# An antibody Fv against an aminotransferase domain

The target surface under the starting binder consists mainly of two loops and the end of a helix. One loop presents a glutamate, a glycine and a methionine, and the other an arginine, a proline and a serine. They belong to an aminotransferase class I/class II domain-containing protein from *Tengunoibacter tsumagoiensis*.

Target sequence: MALADFIAEGHFTRHLRRMRLLYIERRNALIDALTQEMGDMLNIPVPEAGMHLMAWLPEGMSAHLASQQAAAYDLHIMPISQSRPSQRDGLLFGFASATPKELRAGVKTLAKALRKKRPEL

Starting Fv: VH: EVQLQQSGPELVKPGASVKMSCKASGYNFKQYTIHWNKQSHGKSLEWIGYISPYTETAGYNHKFKGKATLTVDKSSSTAYMDVRTLTSEDSAVYYCGRTGDGAIAYWGQGTTLTVSS VL: DVLMTQTPLSLPVSLGDQASISCRSSQTLLDSNGNNYLEWYLQKPGQSPKLLIYKASNRFSGVPDRFSGSGSGTDFTLKISRVEAEDLGVYYCFQDNKEPYTFGGGTKLEIK

Folding the sequences together gives this model.
């Protein structure tokens, strides 16, 4: 009992530290990939604590349509619509369930999809 | 400093078309919509529409659909408005404007259009 | 279309007076997020409009604190606590809640 609890407490502390490092690594991988691939499109403010990353689209670009395009590439994106062309729509990225490699690959694919010329009508 | 420089005054005949320009500087042109407004002499303003430079898509006041066409040239950071089938009622000052804080905040100096026989 | 009605059409004042301008919309300008999409502009003779107030009550950068906007829904007010000579011109309210966006008819602030 006491030894098992002591061992469990030691492993719990190391587990929390490892999760913090993975969080930072995954968040940074997503930021770097978005900046590299879509920095001319997206405004990515200074990250806050949390399990999601906000990125803002250019005015007039629809988050709903962008989210539909992203769905084909298995990215966890939530559209944030403002309903006005004078305001920016946003994309909320979840990164906690993906490795840095998966995040980088998904962002490259998303960038390719969002840069495609939209068909007329 | 955000600046919008509009093209000079236009004197045109009824039935013709005119294309006026709005050259932007001091900011990333593709990131903000450009709105166009009309002001007839001694009267209030009318909102014509907007264009998103990134998507090159425009939205129009229904009163100006088929009358005005909004375009952009991203390489020159310039927005354009083409007004067709001109009548004396199209004589006005036309303003382009860029958004700031979700409102039209930065205005060009205006382009005066005079339609005269 | 949303009709914007300004009163008065002309507001004669003495310098240093408080001035109050009313704008009423035919439809609510309050959205589901709690924002009122109402702007105030000043146009001086021969100049482009200049933004004073956005979202009913927020002063745009560089606008003196003697200007204040208030109201919600369909009734809005611009107040100038102490009118200065540079404040003279035509004031417009503008709604960007529902397309087509529309301006009020204007209120001319002028010296008695």
């Amino acid at each position: 009992m006491a030894l098992a609890d002591f061992i469990a407490e030691g492993h719990f502390t190391r587990h929390l530290r490892r999760m913090r490092l993975l969080y930072i690594e995954r968040r940074n991988a997503l930021i770097d990939a978005l900046t590299q691939e879509m920095g001319d499109m997206l405004n990515i403010p200074v990250p806050e604590a949390g399990m999601h990353l906000m990125a803002w689209l250019p005015e007039g670009m629809s988050a709903h349509l962008a989210s539909q395009q992203a769905a084909a590439y298995d990215l966890h994106i939530m559209p944030i619509s403002q309903s006005r062309p004078s305001q920016r729509d946003g994309l909320l990225f979840g990164f906690a369930s993906a490795t840095p490699k998966e995040l980088r690959a998904g962002v490259k694919t998303l960038a390719k999809a969002l840069r495609k010329k939209r068909p007329e009508l | 400093e955000v600046q919008l420089q509009q093209s000079g005054p236009e004197l045109v005949k009824p039935g013709a078309s005119v294309k006026m320009s709005c050259k932007a500087s001091g900011y990333n042109f593709k990131q903000y919509t450009i709105h166009w407004n009309k002001q007839s002499h001694g009267k209030s303003l009318e909102w014509i529409g907007y264009i998103s430079p990134y998507t090159e898509t425009a939205g129009y006041n229904h009163k100006f659909k088929g009358k005005a066409t909004l375009t952009v040239d991203k390489s020159s950071s310039t927005a354009y408005m083409d007004v067709r089938t001109l009548t004396s009622e199209d004589s006005a000052v036309y303003y382009c404007g860029r958004t700031g804080d979700g409102a039209i905040a930065y205005w060009g100096q205006g382009t005066t259009l005079t339609v005269s026989s | 279309d949303v009709l914007m009605t300004q009163t008065p059409l002309s507001l004669p004042v003495s310098l240093g007076d408080q001035a109050s301008i009313s704008c009423r919309s035919s439809q609510t300008l309050l959205d589901s997020n709690g924002n009122n999409y109402l702007e105030w502009y000043l146009q001086k003779p021969g100049q482009s409009p200049k933004l004073l107030i956005y979202k009913a009550s927020n002063r745009f950068s560089g606008v003196p604190d003697r200007f204040s906007g208030s109201g919600s829904g369909t009734d809005f007010t611009l107040k100038i606590s102490r009118v200065e000579a540079e404040d003279l011109g035509v004031y417009y309210c503008f709604q960007d809640n529902k397309e087509p966006y529309t301006f009020g008819g204007g209120t001319k602030l002028e010296i008695k």

All structures here are predictions, and each outcome is computed from the modelled interface rather than measured. Numbering is sequential along each chain. Binder residues are marked heavy or light, and all others belong to the target. Each variant is built on and compared with the current lead, initially the starting Fv.

## The two target loops

What happens with light Y37L, E99V and Y101H? Light Y37 rests against R84 and hydrogen-bonds to Q87, light E99 grazes P85, and light Y101 grazes R84 and P85.

The variant comes out behind in the prediction. Light H101 meets R84, but light L37 only brushes S83, light V99 has no steady partner, and light D31 loses its salt bridge to R84. Leucine cannot replace the tyrosine's hydrogen bond, which may contribute.

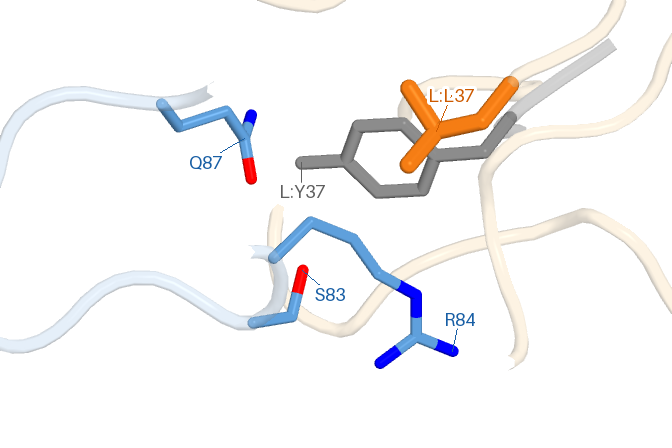
Light Y37L is shown with S83, R84 and Q87, with the old side chain gray, the new one orange and target residues blue. Here and below, any dashes link polar atoms that lie close in one sampled model; some don't hold up in repeat predictions, and the text doesn't count them.

How do heavy Q31E, S52K and T55Y fare? Heavy Q31 hydrogen-bonds to D40, M41, E59 and R88, heavy S52 bonds to the E59 backbone, and heavy T55 lies against M61.

This variant comes out ahead in the prediction and becomes the current lead. Heavy Y55 spreads across M61, L65, A66 and R118 and hydrogen-bonds to Q69. Heavy K52 spans G60 and P85, while heavy E31 pairs its backbone with those of E59 and G60. Nearby, heavy T33 trades its earlier E59 bonds for bonds to the E59 and P85 backbones, and heavy H35 bonds to S86. Covering a largely nonpolar patch with an aromatic ring plausibly helps, but the three swaps share the credit.

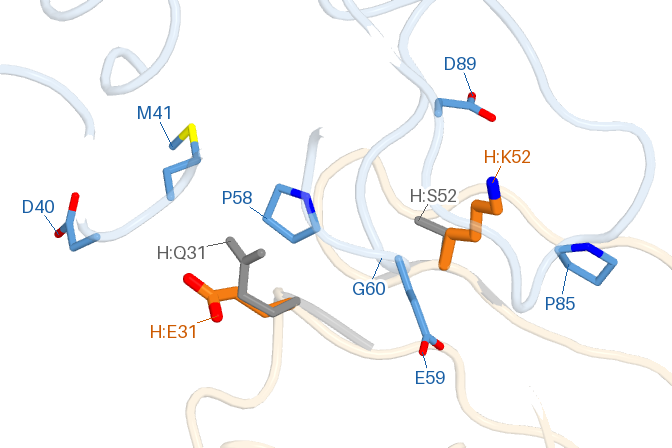
Heavy Q31E and S52K appear near P58, E59, G60 and P85, with the old binder laid onto the new pose.

What follows from heavy E31N and P53R with light Y37D? Heavy E31 bonds to the E59 and G60 backbones, heavy P53 sits against G60, and light Y37 hydrogen-bonds to R84 and Q87.

The combination is predicted to be strongly deleterious. The binder cannot be placed reliably, so its new contacts are unknown. Arginine may crowd G60, and aspartate may be too short to replace the ring beside R84.

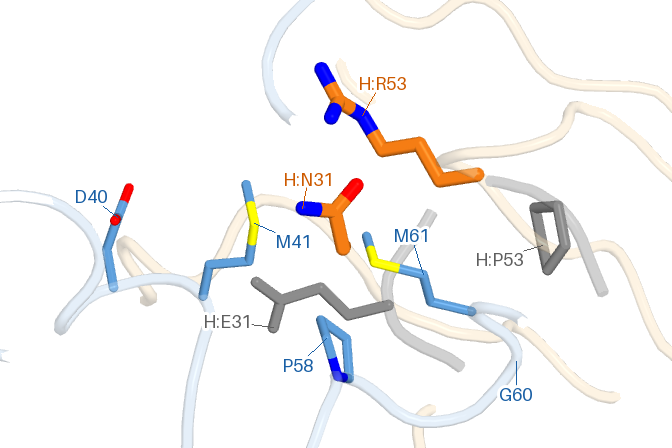
Heavy E31N and P53R are shown with P58, G60 and M61.

Do heavy E56Q and light N97L change anything? Heavy E56 has no lasting target contact, while light N97 hydrogen-bonds to R84.

The pair is predicted to be neutral and is not kept. Light L97 merely skims R84 and light Y37 loses its Q87 bond, while heavy T33 regains bonds to E59. These shifts may cancel out.

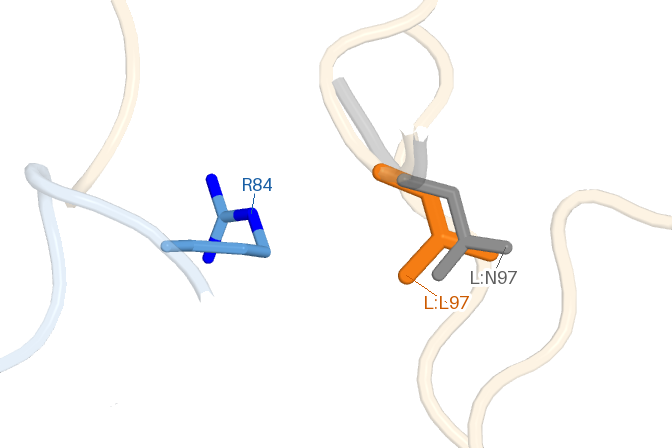
Light N97L is shown beside R84.

What about heavy K30R and Y50L? Heavy K30 just reaches G60, and heavy Y50 lies against P85.

In the prediction, this variant comes out behind. Heavy R30 remains peripheral, heavy L50 loses touch with the target, and the bonds from heavy T33 to P85 and heavy H35 to S86 disappear. Aromatic rings pair well with proline, so the tyrosine may help seat this loop.

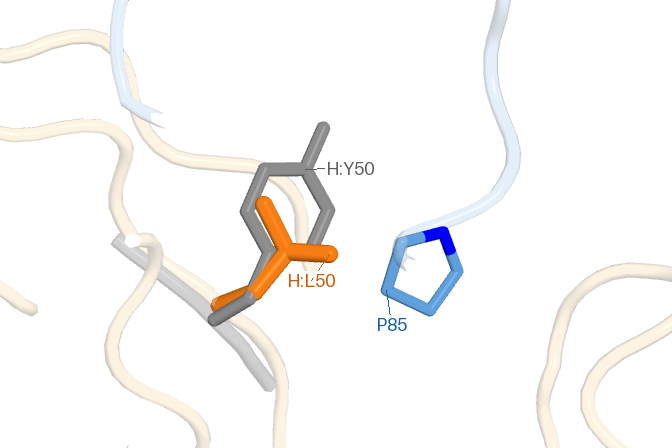
Heavy Y50L is shown beside P85.

## The edge around target P58 and G60

Where do heavy E31Y and P53H leave the design? Heavy E31 contacts P58 and bonds to the E59 and G60 backbones, while heavy P53 rests on G60.

The swaps are predicted to be deleterious. Heavy Y31 adds a hydrogen bond to D40 and contact with M41, but heavy H53 hardly meets G60, and heavy T33 and H35 lose their bonds to P85 and S86. A gain at one edge may cost the fit at the other loop.

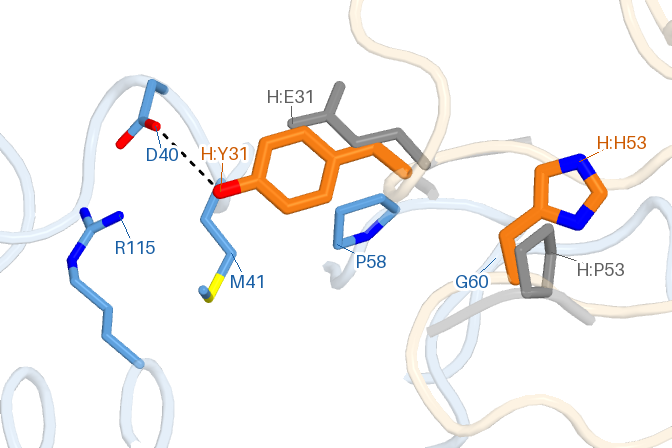
Heavy E31Y and P53H appear with D40, M41, P58 and G60.

How does heavy E31I do alongside heavy G102R? Heavy E31 runs along P58 to G60, and heavy G102 lightly contacts E59 and S86.

The variant comes out far behind in the prediction, with no dependable binding geometry. Perhaps arginine lacks room where glycine sat between the loops, though either swap could be responsible.

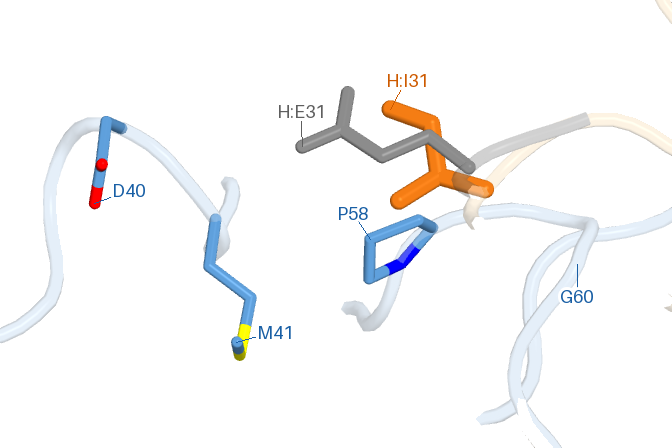
Heavy E31I is laid onto the earlier pose near D40, M41, P58 and G60.

And heavy K30R with heavy E31L? Heavy K30 brushes G60, and heavy E31 holds its backbone bonds to E59 and G60.

This pair is predicted to be strongly deleterious, and its placement is uncertain. Heavy K30R earlier allowed a defined interface, which casts suspicion on the leucine, but no contacts confirm this.

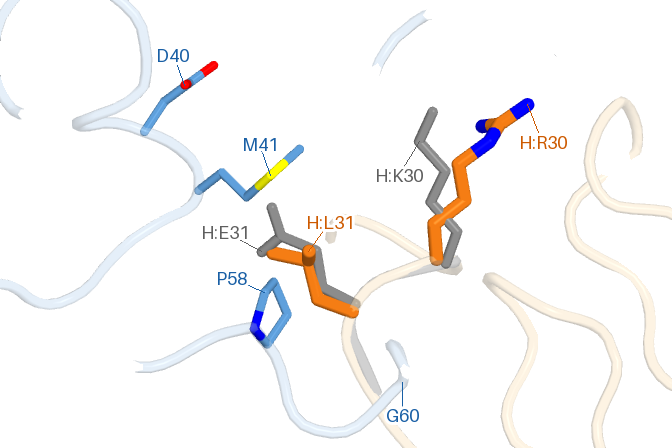
Heavy E31L and K30R are laid onto the earlier pose near D40, P58 and G60.

## The surface around target M61 and L65

What comes of heavy T57N with light N97L? Heavy T57 grazes L65, and light N97 hydrogen-bonds to R84.

The pair is predicted to be beneficial, and both swaps enter the current lead. Heavy N57 settles against L65, while light L97 only skims R84. Light D31 loses its R84 salt bridge, but the backbones of heavy G102 and T33 gain bonds to R84 and E59, respectively. Since light N97L was earlier part of a neutral pair, asparagine's longer reach toward the helix is the likelier contributor, although it is never tested alone.

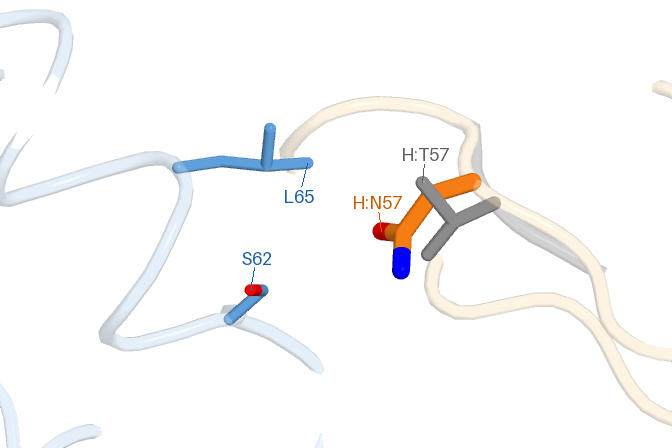
Heavy T57N is shown with S62 and L65.

What is the effect of heavy T33N and Y55R with light Y37W? Heavy T33 bonds to E59 and P85, heavy Y55 covers M61, L65, A66 and Q69, and light Y37 leans on R84.

The variant comes out far behind in the prediction and has no trustworthy pose. Three contact points change at once, and putting a charge over the nonpolar patch is one possible cause.

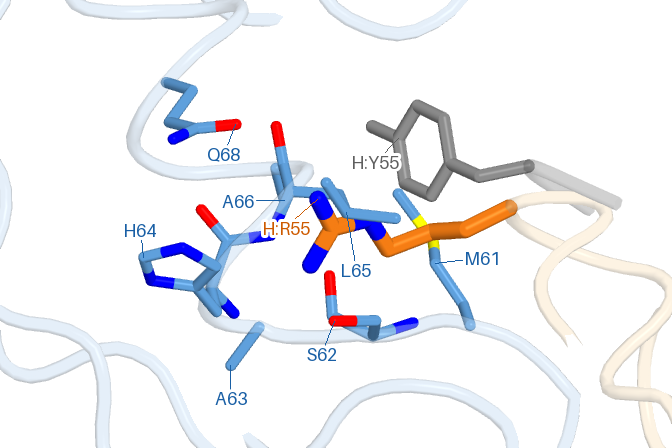
Heavy Y55R is laid onto the earlier pose near M61, L65 and A66.

How does the design respond to heavy K30T, H35N and Y54T? Heavy K30 grazes G60 and heavy H35 bonds to S86. Heavy Y54 lies against M41 and M61 and bonds to the G60 and L114 backbones.

These swaps are predicted to be strongly deleterious, leaving the interface unresolved. The shorter side chains probably cannot reach S86 or cover both methionines.

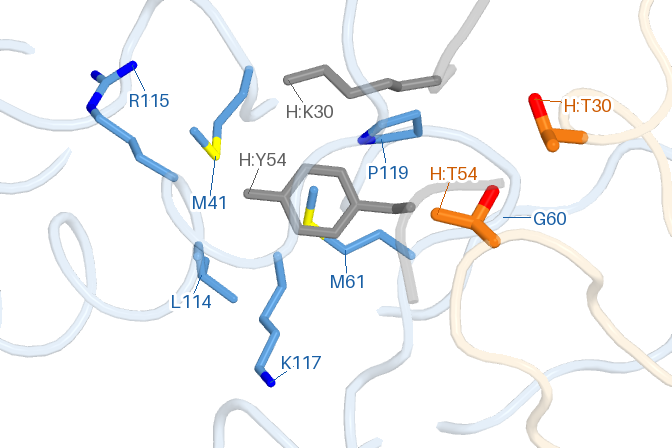
Heavy Y54T and K30T appear with M41, G60, M61 and L114.

## Target P85, E59 and their neighbors

What do heavy E56Q and light Y101L bring? Heavy E56 has no steady partner, and light Y101 rests against P85.

The variant comes out level in the prediction, so the current lead stays. Light L101 keeps only faint contact with P85. Heavy K52 gains bonds to the E59 and P85 backbones, perhaps offsetting this and the E59 contacts that heavy T33 and T99 give up.

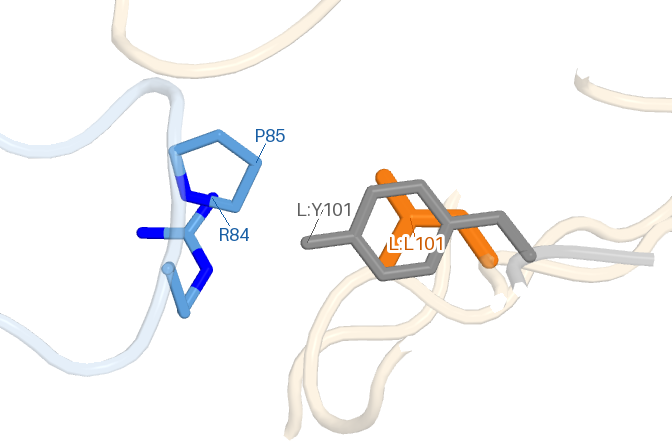
Light Y101L is shown with R84 and P85.

How do heavy E31Q and K52R compare? Heavy E31 follows P58 to G60, and heavy K52 spans G60 and P85.

They are predicted to be strongly deleterious, and no reliable arrangement emerges. Both swaps look conservative, but arginine's broad tip may fit poorly between the loops.

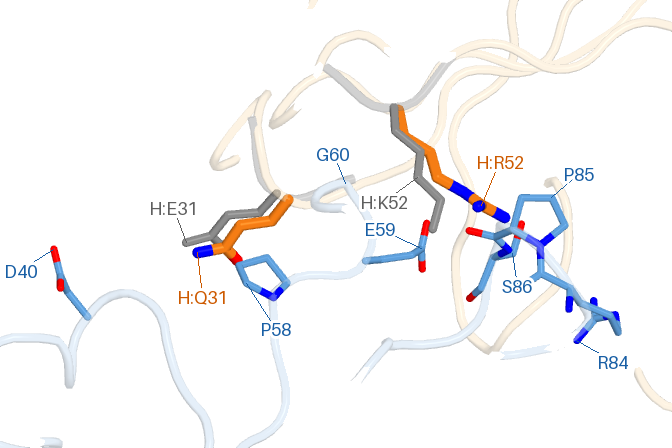
Heavy E31Q and K52R are laid onto the earlier pose near P58, E59, G60 and P85.

What if heavy E31Q comes with light Y37S? Heavy E31 bonds to the E59 and G60 backbones, and light Y37 flanks R84.

In the prediction, the variant comes out far behind, without a settled pose. Serine may leave R84 unsupported. Glutamine at heavy 31 formed good contacts in the starting Fv, so any cost it carries here is unexplained.

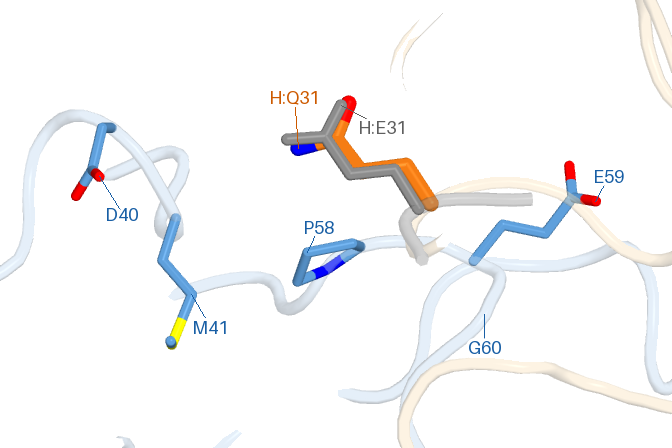
Heavy E31Q is laid onto the earlier pose near D40, P58, E59 and G60.

What results from heavy K30R, Y54I and T99S? Heavy K30 skims G60, heavy Y54 covers M41 and M61, and heavy T99 bonds to E59 and touches S86.

The set is predicted to be strongly deleterious, and its contacts cannot be assigned. Isoleucine, like threonine before it, lacks the ring and the long reach to L114, which may matter, as may the methyl group lost at heavy 99.

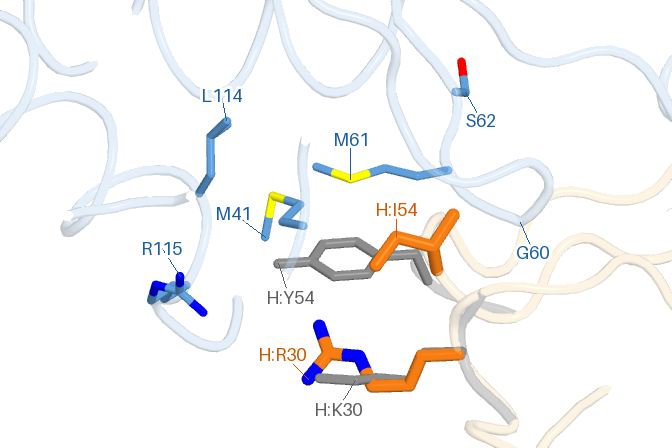
Heavy Y54I and K30R are laid onto the earlier pose near M41, G60, M61 and L114.

## The whole interface

The best design carries heavy Q31E, S52K, T55Y and T57N with light N97L. It comes out far ahead of the start in the prediction, with a confidently modelled interface.

Final Fv: VH: EVQLQQSGPELVKPGASVKMSCKASGYNFKEYTIHWNKQSHGKSLEWIGYIKPYYENAGYNHKFKGKATLTVDKSSSTAYMDVRTLTSEDSAVYYCGRTGDGAIAYWGQGTTLTVSS VL: DVLMTQTPLSLPVSLGDQASISCRSSQTLLDSNGNNYLEWYLQKPGQSPKLLIYKASNRFSGVPDRFSGSGSGTDFTLKISRVEAEDLGVYYCFQDLKEPYTFGGGTKLEIK

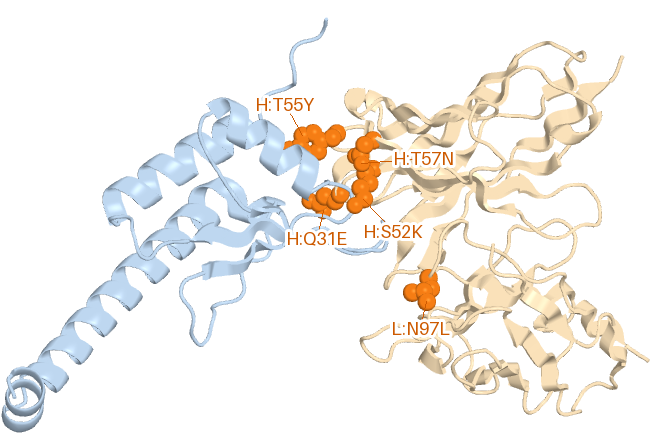
The final complex shows the target in pale blue, the binder in pale orange and side chains changed from the start as orange spheres.

The predictions favor tyrosines at heavy 54 and 55 over the target's methionines and adjoining helix, with asparagine at heavy 57 beside L65. Between the loops, they favor small hydrogen-bonding threonines at heavy 33 and 99 for E59, histidine at heavy 35 for S86, a slender lysine at heavy 52 and glycine at heavy 102. Tyrosines at heavy 50 and light 37 support P85 and R84, while acidic light D96 pairs with R84.

They also favor keeping heavy E31 and P53 beside G60, although the contacts do not explain the preference for glutamate. Light 97, light 101 and heavy 56 appear more tolerant. Because swaps always come in groups, each preference is an inference. The changes to avoid are those that replace the main contact tyrosines, crowd the space between the loops, or gain an edge contact at the expense of P85 and S86.